User: The target is bacterial 7,8-dihydroneopterin aldolase.

Target sequence: MSRDIVYIRDLQVETIIGIYDWERKIKQTVSIDIEMATDIAKAAKSDNIEDALNYKAVGKRIIKLVADSEYQLIETMVETIAQIVLKEFNVNWLRLRVSKPGALRGAKDVGIVIERQNAE

Starting minibinder: GKKYRAKIIKRYPNGYAQRFFVEADSIKELKEDVKEFVEYIIKDYSEDGEKIKKEVTEDEKNLKITVKGDSFTLKAKLYSEKEQKKFKELQ

Structure prediction before any mutation:
Amino acid sequence: MSRDIVYIRDLQVETIIGIYDWERKIKQTVSIDIEMATDIAKAAKSDNIEDALNYKAVGKRIIKLVADSEYQLIETMVETIAQIVLKEFNVNWLRLRVSKPGALRGAKDVGIVIERQNAE
Amino acid sequence: GKKYRAKIIKRYPNGYAQRFFVEADSIKELKEDVKEFVEYIIKDYSEDGEKIKKEVTEDEKNLKITVKGDSFTLKAKLYSEKEQKKFKELQ
Repeated sequence: MSRDIVYIRDLQVETIIGIYDWERKIKQTVSIDIEMATDIAKAAKSDNIEDALNYKAVGKRIIKLVADSEYQLIETMVETIAQIVLKEFNVNWLRLRVSKPGALRGAKDVGIVIERQNAE
Repeated sequence: GKKYRAKIIKRYPNGYAQRFFVEADSIKELKEDVKEFVEYIIKDYSEDGEKIKKEVTEDEKNLKITVKGDSFTLKAKLYSEKEQKKFKELQ
């Protein structure tokens, strides 16, 4: 199925993440990428910002959630972000990646990608 | 919010990096936490057989640690007084 996407790439947020003792005290930077299905055609026809997905508001909401959080698992963080975006914004499908840059020796990053959609 | 902040960057030869931020309510506490974390990193790489060289520059309000291993470098530095003032304003 083909769909139009609004995206945010490499949204970097400082947060507490992980299970080790030092991870409970020391902030790390995580990188967040999100793709959100949206109706581009309607906004393009009207040229009215009210018809477009408010990606600024989405970004601000994600930053606040993550920066204020102290998750142990990236799995919990990524699922929580997804459910909030689906619930609080007019978004019915998304793909979300949360990663920790440099967390594995030699790797660019380590992270999780999920795809979620509203049930209907 | 915490009053003082330090930044730690661990870099690999391929250009990738991991960034950490340590926060505390006193310079003494901040230095202790930074040193503890740096020693944890050194131990981890030493147990993998890496040769480690550490250089420390410190005075009453400042700490800078540079670590060089076979597969990484690490720099830890407390925020300057100007940077700490800006950090407190954002809290």

Model: All structures and effects on binding here are a prediction model's reasonable guesses, not measured results.

User: Does the binder's F21D variant retain less predicted affinity than the starting design?

Model: Yes, it is predicted to retain far less. F21, on the binder's second strand, rests against target E14 and forms a backbone hydrogen bond with target K27. With aspartate, no reliable bound arrangement emerges. Replacing the ring with a negative charge beside E14 plausibly disrupts this strand contact.

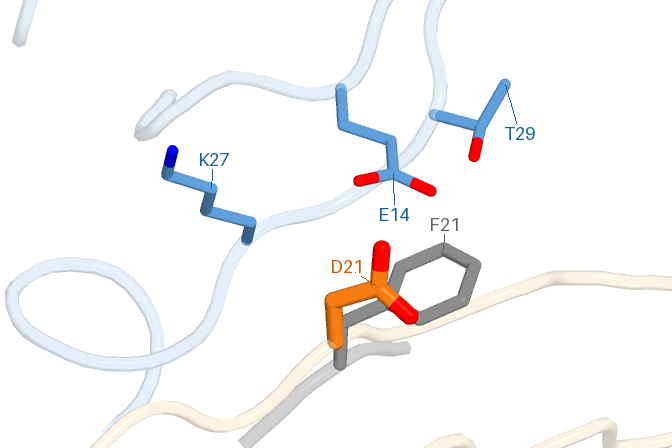
F21D near target E14, K27 and T29, with the old side chain gray, the new one orange and target residues blue. Dashes in these pictures mark polar contacts in a single prediction; a bond that most other predictions lack is treated as absent in the text.

User: Rate F37H as positive, negative, or null for affinity.

Model: Null, most likely, by the prediction. Histidine in the binder's first helix covers target W22 and I26 as phenylalanine does, so a more polar ring seems tolerated. Binder Y12 and Q18 gain contacts with target G106 and A103 respectively, without evident benefit. F37 stays.

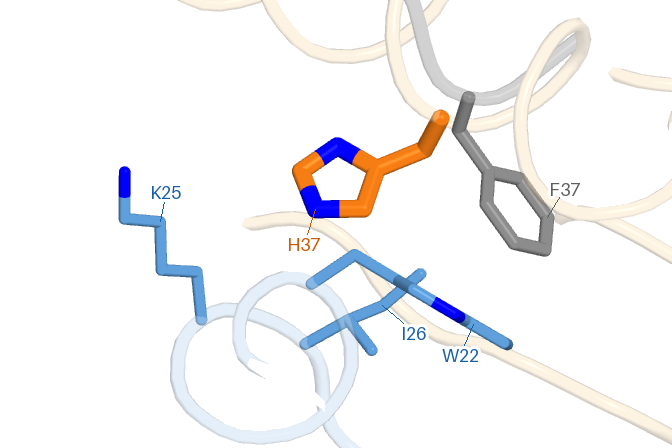
F37H with target W22, K25 and I26.

User: What is the net effect on binding of Q18I?

Model: A predicted net loss. Q18, on the second strand, hydrogen bonds to target Q28 and touches target G102. Isoleucine lies against P101 and G102 but cannot make that bond, and binder Y12 loses its hold on G102. The site may need a polar side chain.

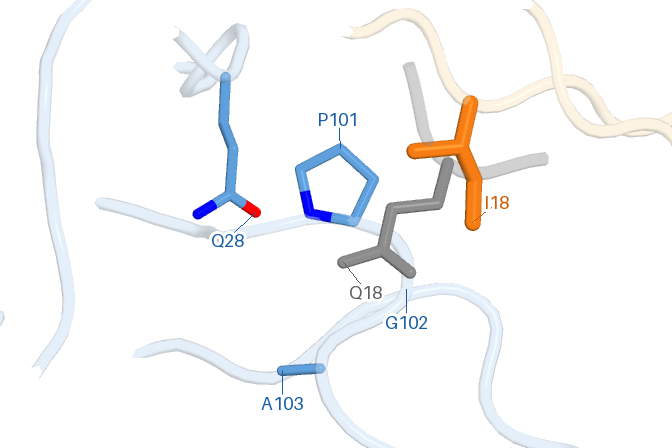
Q18I with target Q28, P101, G102 and A103.

User: Does Q18V retain less affinity than the best design so far?

Model: Yes, the model expects less. Valine likewise meets target P101 and G102 while giving up the Q28 bond and binder Y12's contacts with G102. New hydrogen bonds from binder Y40 to target W22 and from binder D44's backbone to target R105 do not compensate.

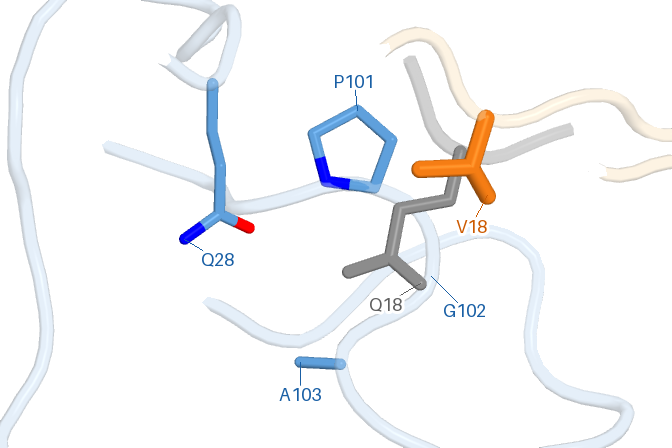
Q18V with target Q28, P101, G102 and A103.

User: Is Y16K positive, negative, or null for affinity?

Model: Negative, according to the prediction. Y16, on the second strand, leans on target A107 and K108. Lysine keeps only K108, and binder Y12 loses its hydrogen bond to target G102. Bringing two positive side chains together may be the cost.

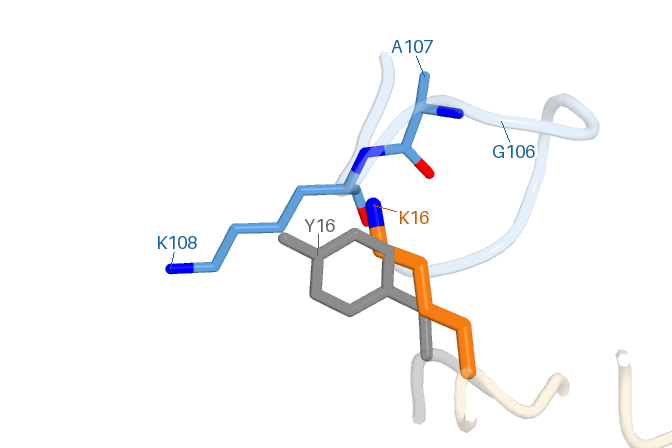
Y16K with target G106, A107 and K108.

User: What is the net effect of Y12Q?

Model: A net gain in predicted binding. Y12, on the first strand, touches target G102 and hydrogen bonds to its backbone. Glutamine instead bonds to the backbone of L104 and G106 in the same loop. A flexible amide, able to both donate and accept hydrogen bonds, probably suits that backbone better. This variant becomes the best design so far.

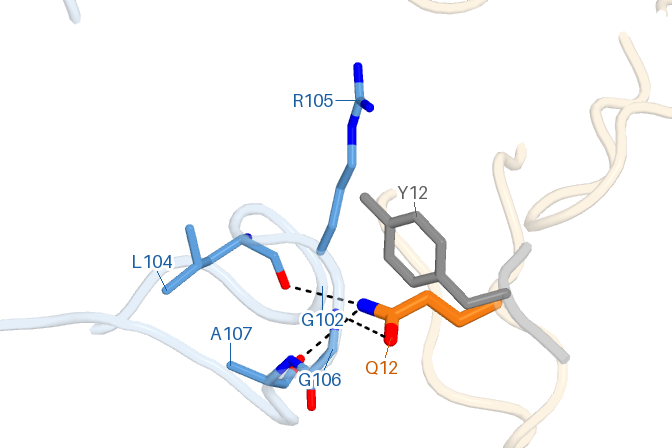
Y12Q with target G102, L104, R105, G106 and A107.

User: Does adding Y40R leave less affinity?

Model: Yes, less is predicted. Both side chains reach target W22 from the first helix, so the contacts alone do not explain the drop. An aromatic ring may partner tryptophan better here than a flexible, charged chain. Y40 stays.

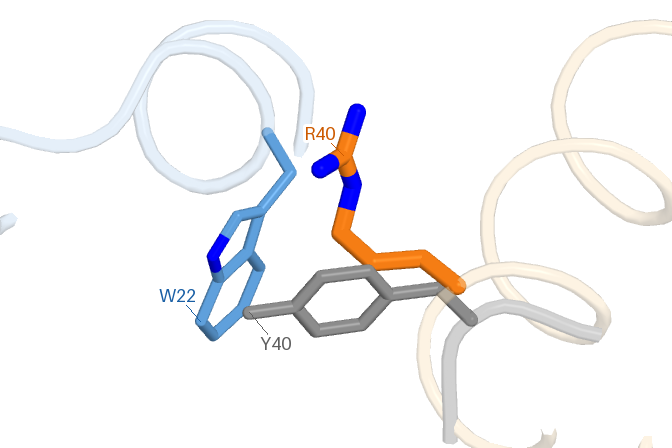
Y40R with target W22.

User: Rate Q18S for affinity.

Model: Negative, most likely, in the model. In the best design so far, Q18 bonds to target Q28 and touches G102 and A103. Serine trades all of these for a hydrogen bond to the backbone of P101. Polarity alone seems insufficient, and glutamine's reach probably matters too.

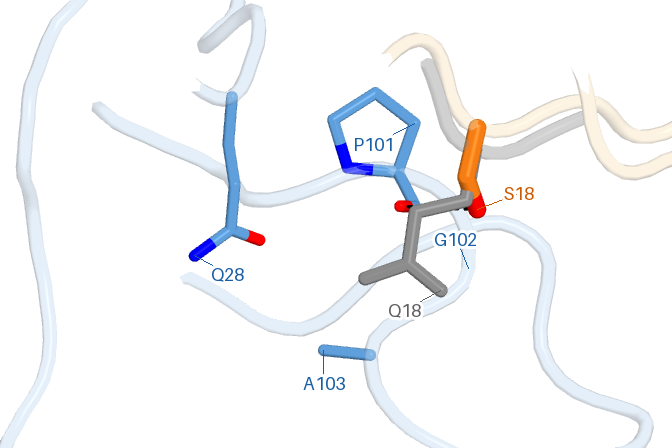
Q18S with target Q28, P101, G102 and A103.

User: What is the net effect when the best design so far takes F21Y?

Model: Essentially no net effect is predicted. Tyrosine preserves both the contact with target E14 and the backbone bond to target K27. The shared ring appears to do the work, with no evident help from the hydroxyl. F21 is kept.

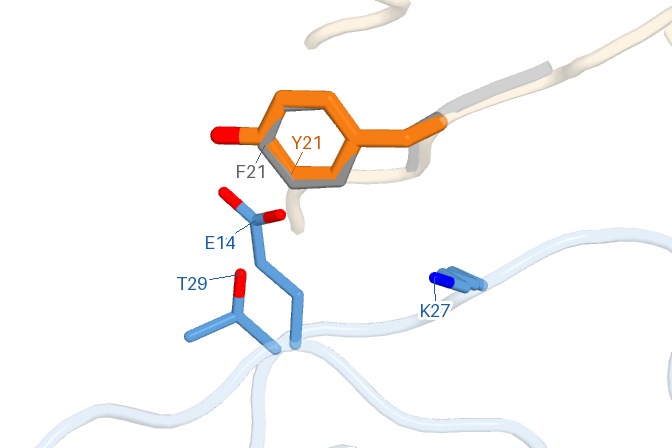
F21Y with target E14, K27 and T29.

User: Does the R5A variant retain less affinity?

Model: No, it is expected to retain about the same. R5, on the first strand, forms a salt bridge with target E14 but also sits near the positive target K27. Alanine makes no lasting contact, so losing the attraction and the repulsion together may roughly cancel. R5 remains.

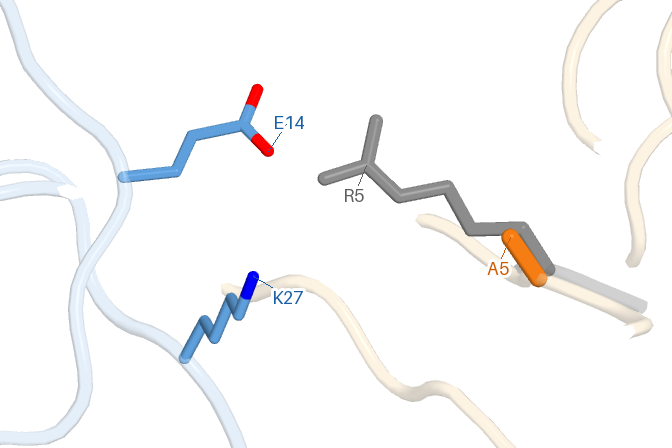
R5A with target E14 and K27.

User: Positive, negative, or null for Q18L?

Model: Strongly negative, as modelled. Leucine touches target P101 and G102 but drops Q28 and A103. The damage spreads: binder Q12 loses its bond to target G106, binder Y16 leaves target A107, and binder R19 loses its backbone pairing with target T29. A new bond from binder D44's backbone to target R105 cannot offset this. Leucine's branched, nonpolar end may unsettle both the loop and strand contacts.

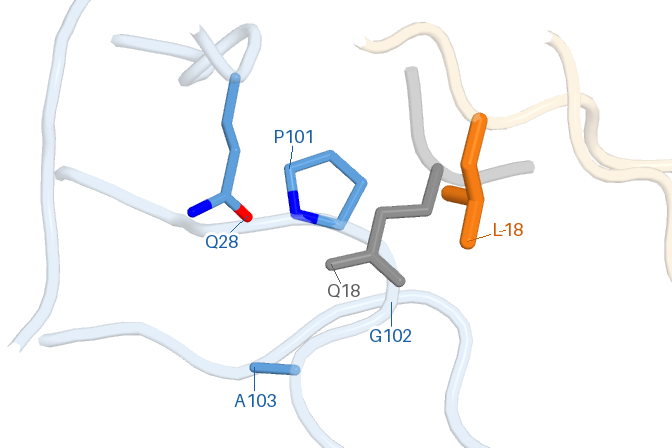
Q18L with target Q28, P101, G102 and A103.

User: What is the net effect on binding of Y16A?

Model: A predicted net gain. Alanine keeps target K108 and gives up A107, while binder F21 gains contact with target K27 and binder D44's backbone bonds to target R105. Removing bulk may let the binder settle more closely. It also suggests that losing A107 is not what hurts the lysine variant. The best design so far now carries Y12Q and Y16A.

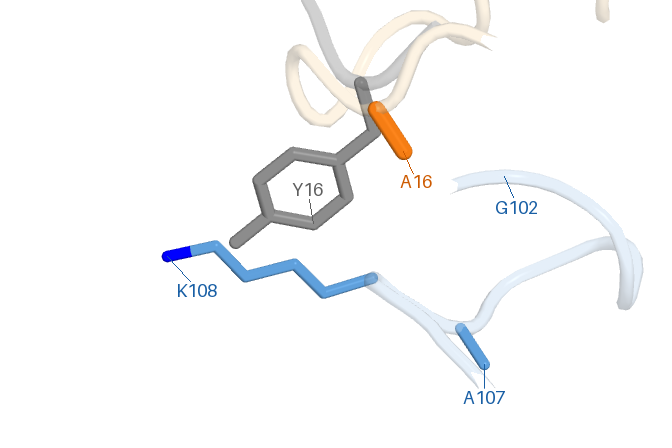
Y16A with target G102, A107 and K108.

User: Does A16L retain less affinity than that design?

Model: Yes, far less by the prediction. Leucine still touches target K108, but binder Q18 loses target A103 and binder F21 loses its side contact with target K27. Binder R19 gains a bond to the target's Q12, while binder E23 approaches the like-charged target E14. The fit seems to shift. Since tyrosine is workable here, shape probably matters as well as size. A16 stays.

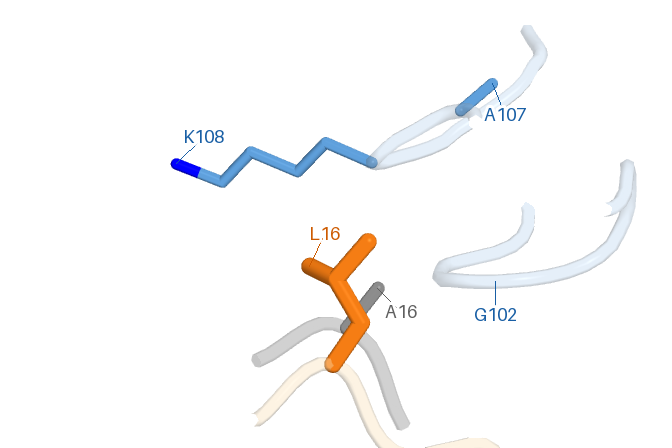
A16L with target G102, A107 and K108.

User: Rate R5H as positive, negative, or null.

Model: Negative, the model suggests. Histidine loses the salt bridge to target E14 and the proximity to K27, with no stable contact in their place, although binder F21 gains target Q28. Alanine loses the same interactions at no apparent cost, so the contacts leave this result unexplained. R5 is kept.

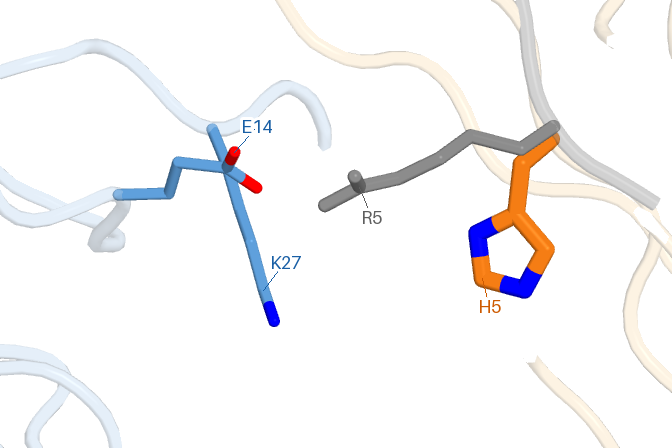
R5H with target E14 and K27.

User: What is the net effect of F37L?

Model: No appreciable net effect on computed binding. Leucine still covers target W22 and I26, so an aromatic ring seems unnecessary. Elsewhere, binder D48 gains packing against target R105, binder F20 leaves target I26, and target K27 loses both its salt bridge to binder E23 and its proximity to binder R5. F37 remains.

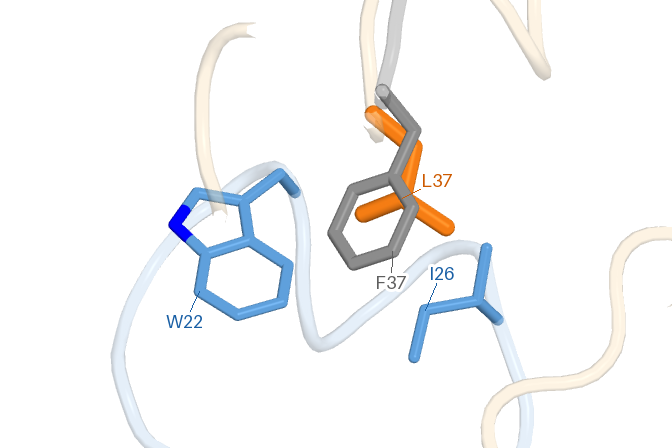
F37L with target W22 and I26.

User: Does F20L retain less affinity than the best design so far?

Model: No, it is predicted to hold more. F20, on the second strand, touches target W22, I26 and Q28, and leucine keeps the last two. Binder K10 gains a hydrogen bond to target G102's backbone, and binder R19's backbone gains one to target T29. These come despite binder F21 losing its side contact with target K27 and binder E23 nearing target E14. A smaller hydrophobic side chain may let the strands sit together better. The substitution is carried forward.

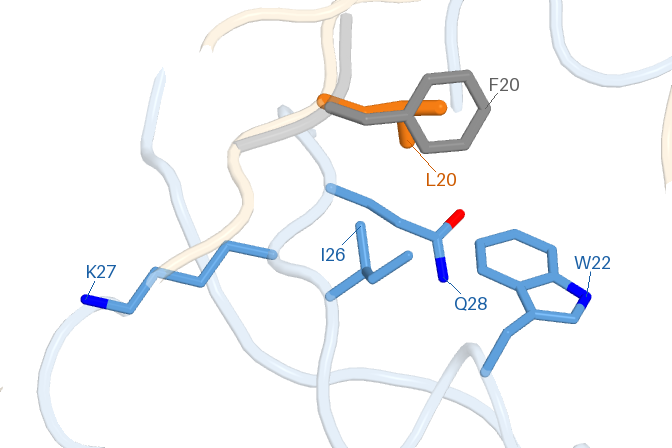
F20L with target W22, I26, K27 and Q28.

User: Which design is best overall, and what does this target want from a binder?

Model: The best carries Y12Q, Y16A and F20L. Its modelled interface is confident, and its predicted binding is far better than the starting design's.

Final sequence: GKKYRAKIIKRQPNGAAQRLFVEADSIKELKEDVKEFVEYIIKDYSEDGEKIKKEVTEDEKNLKITVKGDSFTLKAKLYSEKEQKKFKELQ

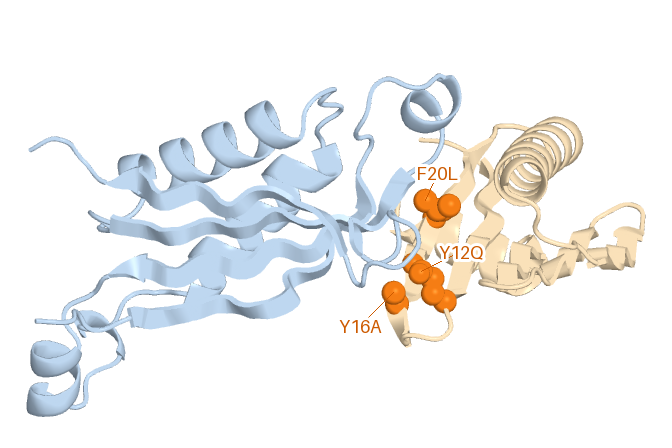
The final complex, with the target pale blue, the binder pale orange and the side chains that differ from the start as orange spheres.

The predictions favor a binder strand that pairs with the target's backbone, through binder R19 to target T29 and binder F21 to target K27. Position 21 suits an aromatic ring against target E14, and position 20 prefers leucine to phenylalanine against target I26 and Q28.

At the target loop from G102 to K108, they favor glutamine at binder position 12, which finally bonds to the backbone of G102, L104, G106 and A107, and a small alanine at 16. Glutamine at 18 beats every replacement tried, although its bond to target Q28 is absent from the final model, so that bond may not be the whole reason.

On the binder's helix, tyrosine at 40 is preferred against target W22, while 37 accepts phenylalanine, histidine or leucine. Binder D33 and E36 form salt bridges with target K25, as do binder D44 and D48 with target R105, though no substitution tests their value. Binder R5's salt bridge appears dispensable.

The predictions argue against aspartate at binder position 21, lysine or leucine at 16, serine or branched hydrophobic residues at 18, arginine at 40 and histidine at 5.